Engineer: The target is a PH domain-containing protein from Bilateria, possibly just one domain of it, and the design is a 65-residue minibinder.

Target sequence: MHACRQPMEGQLSKYTNVMKGWQYRWFVLNPELGRLEYFEKEEHKKLQKPSRGNVMLAGAVICPSDEDSQTFIVNAVNGEVYRLKALDARERQHWVNRLRATAEYHGDFMVSLIGWLVFKLCG

Starting design: MNLSEEERRAVIKALEELIDEVKDDEEGAQIVLSLAYFFYYAFGADEEEKKAVRELIRRVKEMLQ

This is the structural model for those sequences.
């Protein structure tokens, strides 16, 4: 499956911790790099400031939450968990679809590379 | 995919060699960095292997600075 190459960005709420709760962040999906990054606000991204955070999507599991129609979880292979909330159910499904496609493409690529290296070096 | 200790050691050795091959290739170095991170977190490793992969990650990050 070929990941959509169009970048995707927009505002989502991210759960930070019990003290700060949900915070609005500007999220950017980098489909060619297989990364989801975020900025404190859109202006920071437009000024090309360093991102506030990012996560590798290769092999990540993206789960819509059953608790409402807006929340979804990004479980990265490194153990990071982003709990995110979209404006509505349609926006959630759009993010989930794009994130799953990116995660699957890059995950399959990494597994194939490791398998090839093992085959060449041990086989 | 489960890897034996021998297979994990072989992958680590391959990563070390790839770092030298991508020294002046930013795109290649980004791929090697992503592969090292993926290997580090996705496959079981003892502390010696983890230490080796962390050092490889550090080296590639310096190359991309």
């Amino acid at each position: 499956m070929h990941a959509c190459r169009q970048p995707m960005e927009g505002q989502l709420s991210k759960y930070t911790n019990v003290m700060k709760g949900w915070q609005y962040r500007w999220f950017v999906l980098n489909p060619e790099l297989g990364r989801l990054e975020y900025f404190e606000k859109e202006e920071h991204k437009k000024l090309q400031k360093p991102s506030r955070g990012n996560v590798m999507l290769a092999g990540a599991v993206i789960c819509p939450s059953d608790e409402d129609s807006q929340t979804f979880i990004v479980n990265a292979v490194n153990g990071e968990v982003y709990r995110l909330k979209a404006l509505d159910a349609r926006e959630r499904q759009h993010w989930v679809n794009r994130l799953r496609a990116t995660a699957e493409y890059h995950g399959d690529f990494m597994v194939s590379l490791i398998g090839w290296l093992v085959f060449k070096l041990c086989g | 995919m489960n890897l034996s200790e021998e297979e994990r050691r072989a992958v680590i050795k391959a990563l070390e060699e790839l770092i030298d091959e991508v020294k002046d290739d930013e795109e290649g170095a980004q791929i090697v960095l992503s592969l090292a991170y993926f290997f580090y977190y996705a496959f079981g490793a003892d502390e010696e292997e983890k230490k080796a992969v962390r050092e490889l990650i550090r080296r590639v990050k310096e190359m991309l600075q």

How do they sit together?

Analyst: Two binder helices cover a largely hydrophobic helical stretch of the target. From helix 1, Glu7 lies against target Val118 and Cys122, Ala10 against Leu121, and Ala14 against Leu117. From helix 2, Leu35 meets target Met110, Leu113 and Ile114, while Phe38 spans target Met56, Ala58, Met110, Val111 and Ile114. Binder Met1, Phe39 and Phe43 also gather around Ile114, and binder Tyr41 reaches the target's loop residues Val77 and Asn78. All structures and binding effects here come from computation, not measurement.

Engineer: What does E27Y do in binder helix 2?

Analyst: It is predicted to be tolerated, with no real gain. Neither glutamate nor tyrosine keeps in contact with the target, so the ring presumably has nothing to bury itself against. The starting design remains the running best.

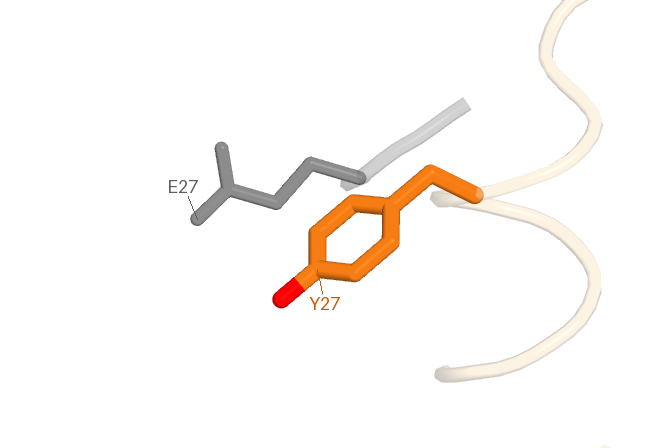
E27Y, with the old side chain gray and the new one orange; target residues, blue in close-ups, are too distant to appear here. Only one of the repeated predictions is pictured each time, with dashes for its possible hydrogen bonds; some don't hold up in repeat predictions, and the text doesn't count them.

Engineer: And L35K, in the same helix?

Analyst: Computed binding goes down sharply. Leucine sits among target Met110, Leu113 and Ile114, whereas the lysine mutant cannot be placed reliably on the target. The likely cause is the cost of burying a charge in a nonpolar patch. Leu35 stays.

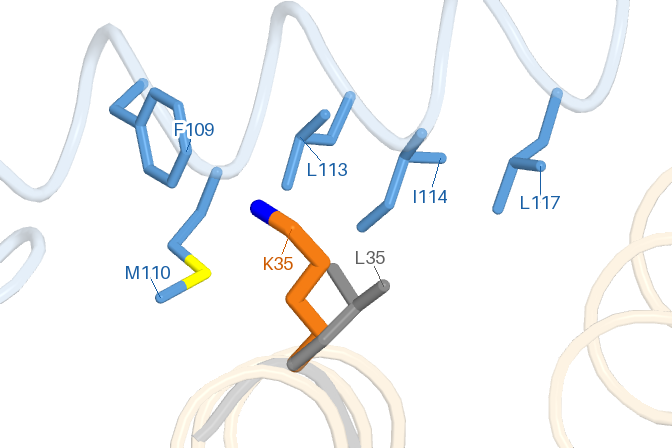
L35K laid onto the earlier design's pose, with target Phe109, Met110, Leu113, Ile114 and Leu117.

Engineer: What about L3A, in the loop before helix 1?

Analyst: That mutant is far inferior by the score and is dropped. Leu3 only grazes target Ile114 and Val118, yet with alanine no dependable binding arrangement emerges. Such light contacts don't explain the loss; perhaps leucine helps organize the binder's own N-terminal end.

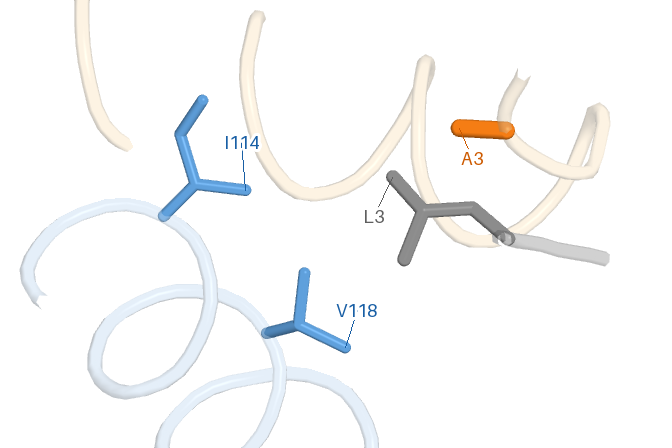
L3A beside target Ile114 and Val118.

Engineer: How does S34I fare in helix 2?

Analyst: It is predicted to be severely damaging. Serine brushes target Met56 and Met110, and with isoleucine the binder's placement becomes uncertain. The methionines might seem to invite a hydrophobic residue, but a β-branched one may fit poorly, or the site may need a polar group. The mutation is set aside.

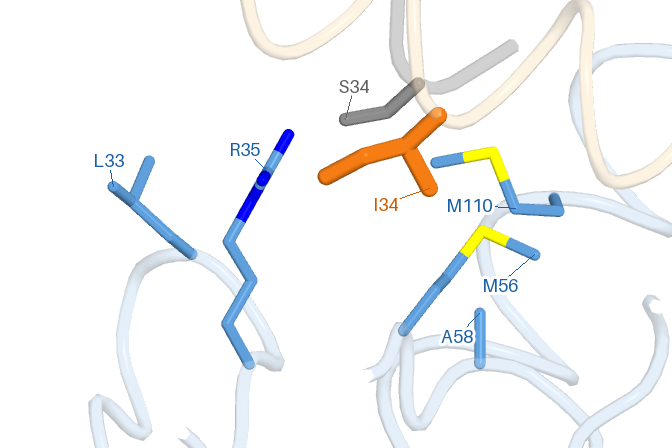
S34I among target Leu33, Arg35, Met56, Ala58 and Met110.

Engineer: What happens with A14G, in helix 1?

Analyst: Computed binding goes up, making this the running best. Alanine rests on target Leu117, while glycine only skims Leu117 and Leu121. However, binder Lys13 now meets Leu121, and binder Leu18 meets Leu117. Glycine usually costs helix stability, but losing the methyl group may let its neighbours settle closer to the target.

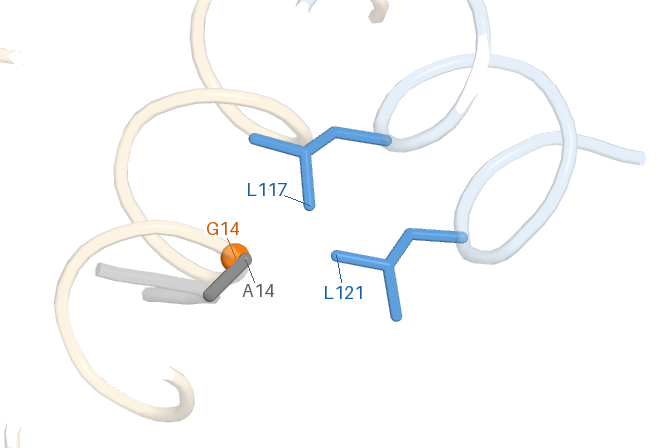
A14G facing target Leu117 and Leu121.

Engineer: On that background, what about S34N/Y37Q in helix 2?

Analyst: The pair is predicted to stabilize the complex and joins A14G in the running best. Ser34 and Tyr37 hardly engage the target. Asn34 hydrogen-bonds to target Arg35 and the backbone of Leu33, and lies against Met56 and Met110. Gln37 also hydrogen-bonds to Arg35 and leans on Met56, while binder Gln30 gains contact with Leu33. Amides can both donate and accept hydrogen bonds, which plausibly suits this partly polar surface, but neither mutation can be credited alone.

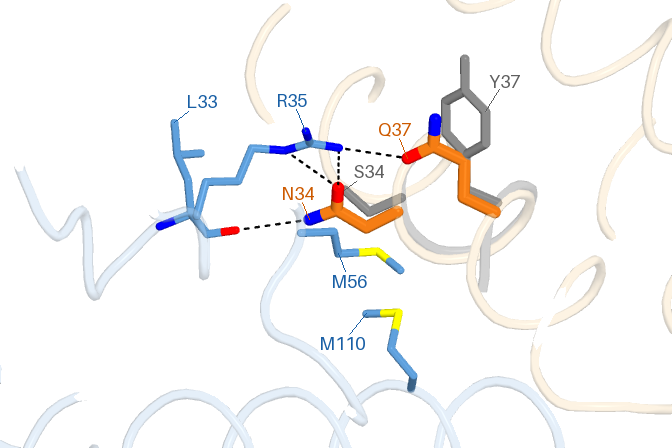
S34N/Y37Q with target Leu33, Arg35, Met56 and Met110.

Engineer: What does E6K do in helix 1?

Analyst: Computed binding is essentially unchanged, so Glu6 stays. Either side chain rests against target Cys122, suggesting that this contact is indifferent to the sign of the charge.

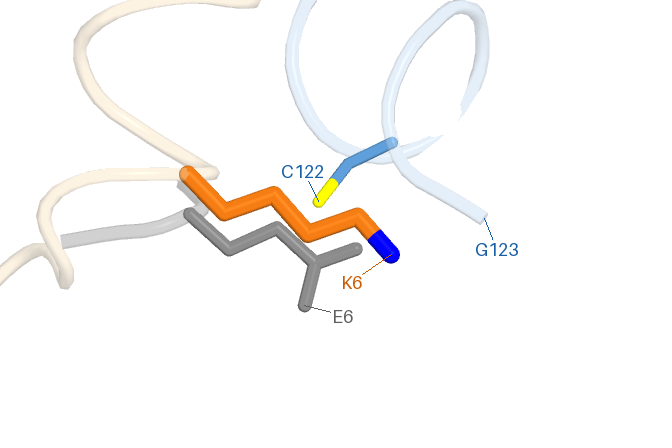
E6K near target Cys122 and Gly123.

Engineer: And Q30H, in helix 2?

Analyst: It is superior by the score, and His30 enters the running best. Glutamine and histidine both lie against target Leu33, so no new partner explains the gain. The flat, less flexible ring may simply fit the leucine better.

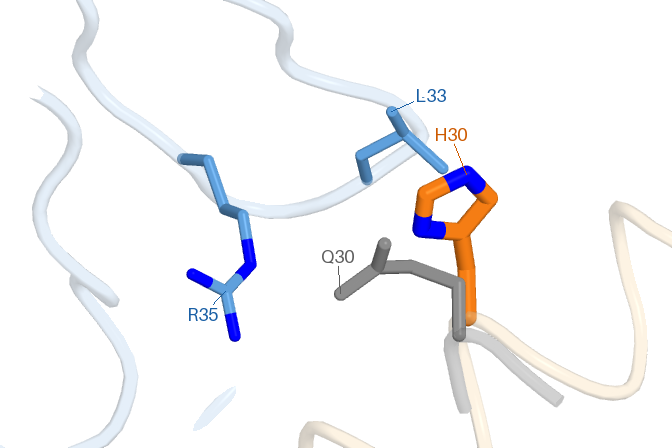
Q30H beside target Leu33 and Arg35.

Engineer: What about E6K/E55A, in helices 1 and 3?

Analyst: The combination is predicted to be neutral and is not carried forward. Lys6 keeps the contact that glutamate makes with target Cys122. Binder position 55 has no lasting target contact as either glutamate or alanine, so the interface probably notices little.

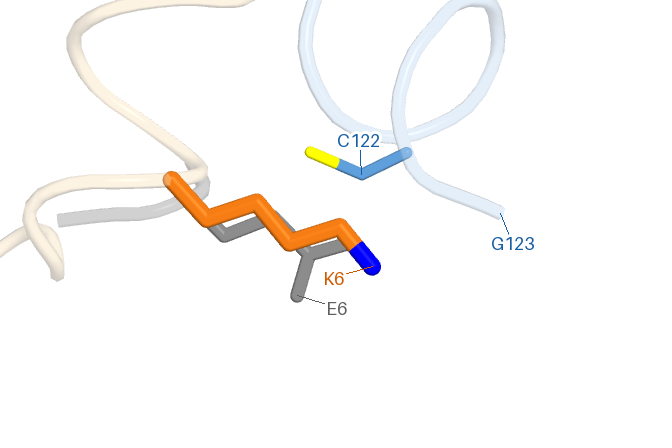
E6K with target Cys122 and Gly123.

Engineer: How does V11A fare in helix 1?

Analyst: It is predicted to destabilize the complex, so Val11 stays. Valine lightly touches target Ile114, Leu117 and Val118, while alanine no longer reaches Ile114. Binder Leu15 gains contact with Leu117, apparently without compensating. Valine may fill space that matters more than its faint contacts suggest.

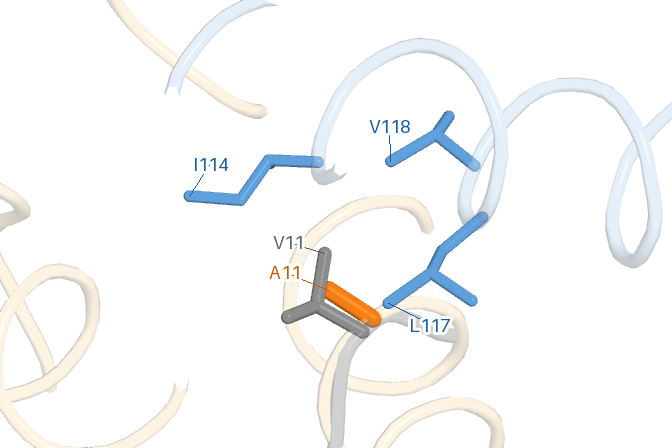
V11A opposite target Ile114, Leu117 and Val118.

Engineer: And E7Q, in that same helix?

Analyst: This mutation is predicted to be tolerated but brings no advantage, and the running best keeps Glu7. Both residues lie against target Val118. They are similar in shape, so the negative charge seems dispensable.

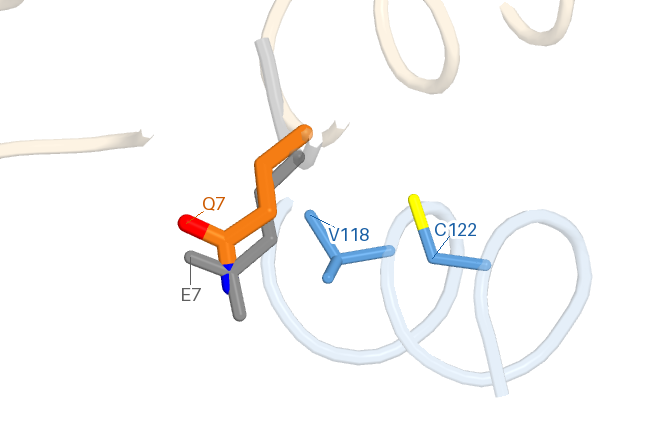
E7Q next to target Val118 and Cys122.

Engineer: What comes of A42T, in helix 2?

Analyst: Computed binding holds about level. Alanine makes no consistent target contact, and threonine just reaches target Val77, probably too lightly to matter. Ala42 is retained.

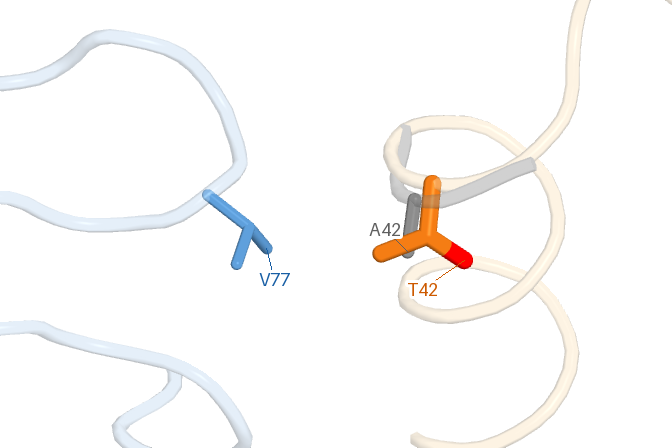
A42T near target Val77.

Engineer: What does N34D do, also in helix 2?

Analyst: Computed binding goes down. Aspartate forms a salt bridge with target Arg35 and still meets Met56, but loses asparagine's hydrogen bond to the Leu33 backbone and its packing with Met110. Binder His30 also loses Leu33, and binder Gln37 loses Arg35 and Met56. Aspartate's side chain lacks the amide's hydrogen-bond donor, which may be what holds this network together. Asn34 stays.

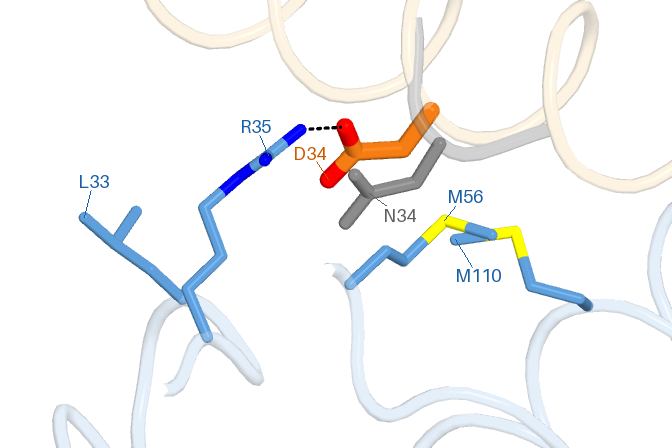
N34D amid target Leu33, Arg35, Met56 and Met110.

Engineer: And L35Y, next door?

Analyst: It is predicted to destabilize the complex greatly and is discarded. Leucine's seat on target Met110, Leu113 and Ile114 gives way to a model with no trustworthy docking position. Tyrosine may be too bulky, or its hydroxyl too polar. Together with the lysine result, this suggests a snug, nonpolar site.

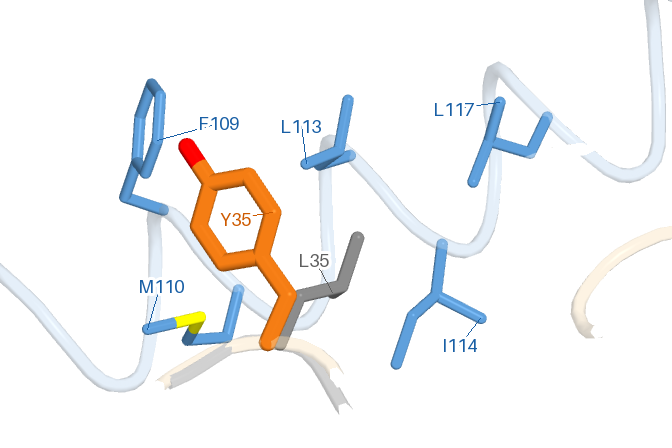
L35Y with target Phe109, Met110, Leu113, Ile114 and Leu117.

Engineer: What about E7F, in helix 1?

Analyst: By the score it is far inferior, so Glu7 remains. Phenylalanine keeps target Val118 and adds Ile114, and binder Ala10 gains Val118. Meanwhile, binder Phe39 loses Ile114 and binder Glu6 loses target Cys122. Since glutamine is tolerated here, bulk is a likelier cause than lost charge: the ring may intrude on existing packing.

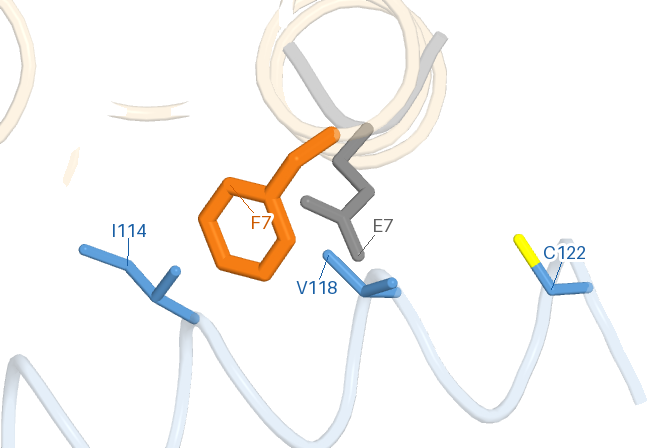
E7F beside target Ile114, Val118 and Cys122.

Engineer: How does K13I/Q37D fare, in helices 1 and 2?

Analyst: The pair is predicted to be damaging, and neither mutation is kept. Ile13 rests on target Leu121, which lysine only grazes in the running best. Asp37 still meets target Met56 and trades glutamine's hydrogen bond to Arg35 for a salt bridge. These contacts don't account for the decline. Aspartate's poor helix propensity could contribute, but the two effects cannot be separated.

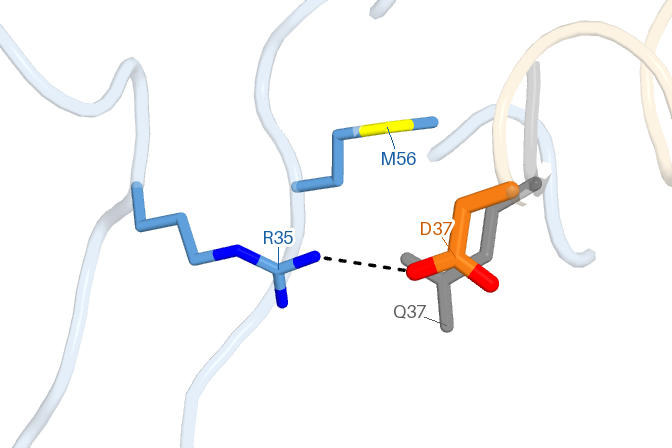
Q37D with target Arg35 and Met56.

Engineer: Which design is best overall?

Analyst: The one carrying A14G/Q30H/S34N/Y37Q. It is far superior to the start by the score, and its interface is predicted with confidence.

Final design: MNLSEEERRAVIKGLEELIDEVKDDEEGAHIVLNLAQFFYYAFGADEEEKKAVRELIRRVKEMLQ

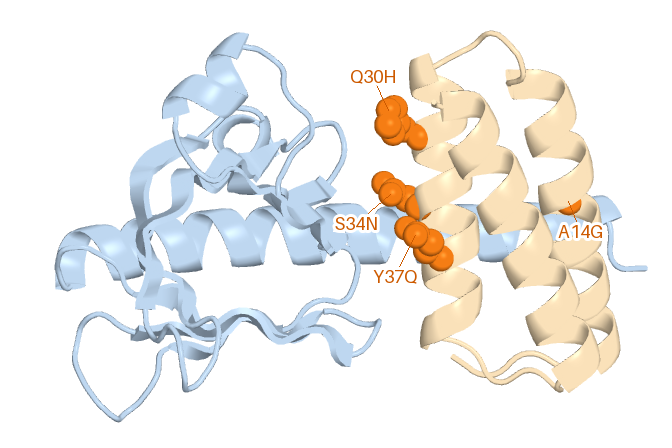
The whole final complex, with the target pale blue, the binder pale orange and side chains that differ from the start as orange spheres.

Engineer: So what does this target want from a binder?

Analyst: The predictions favor a hydrophobic centre over target Met110, Leu113 and Ile114, with leucine at binder position 35. Binder Phe38, Phe39 and Phe43 share that surface and Tyr41 covers a target loop, though no mutant tests them. Alongside, the predictions favor neutral polar residues: Asn34 and Gln37 hydrogen-bonding to target Arg35, with Asn34 also reaching the backbone of target Leu33 and His30 lying against that residue. Near the binder's N-terminus they favor Leu3, Val11 and Gly14, so a smaller side chain helps at position 14 but not at the other two.

The swaps tried at binder positions 6, 27, 42 and 55 matter little. The predictions argue against lysine or tyrosine at 35, isoleucine or aspartate at 34, phenylalanine at 7, and alanine at 3 or 11. They favor preserving the surrounding packing and hydrogen bonds over adding a salt bridge or a larger ring at their expense.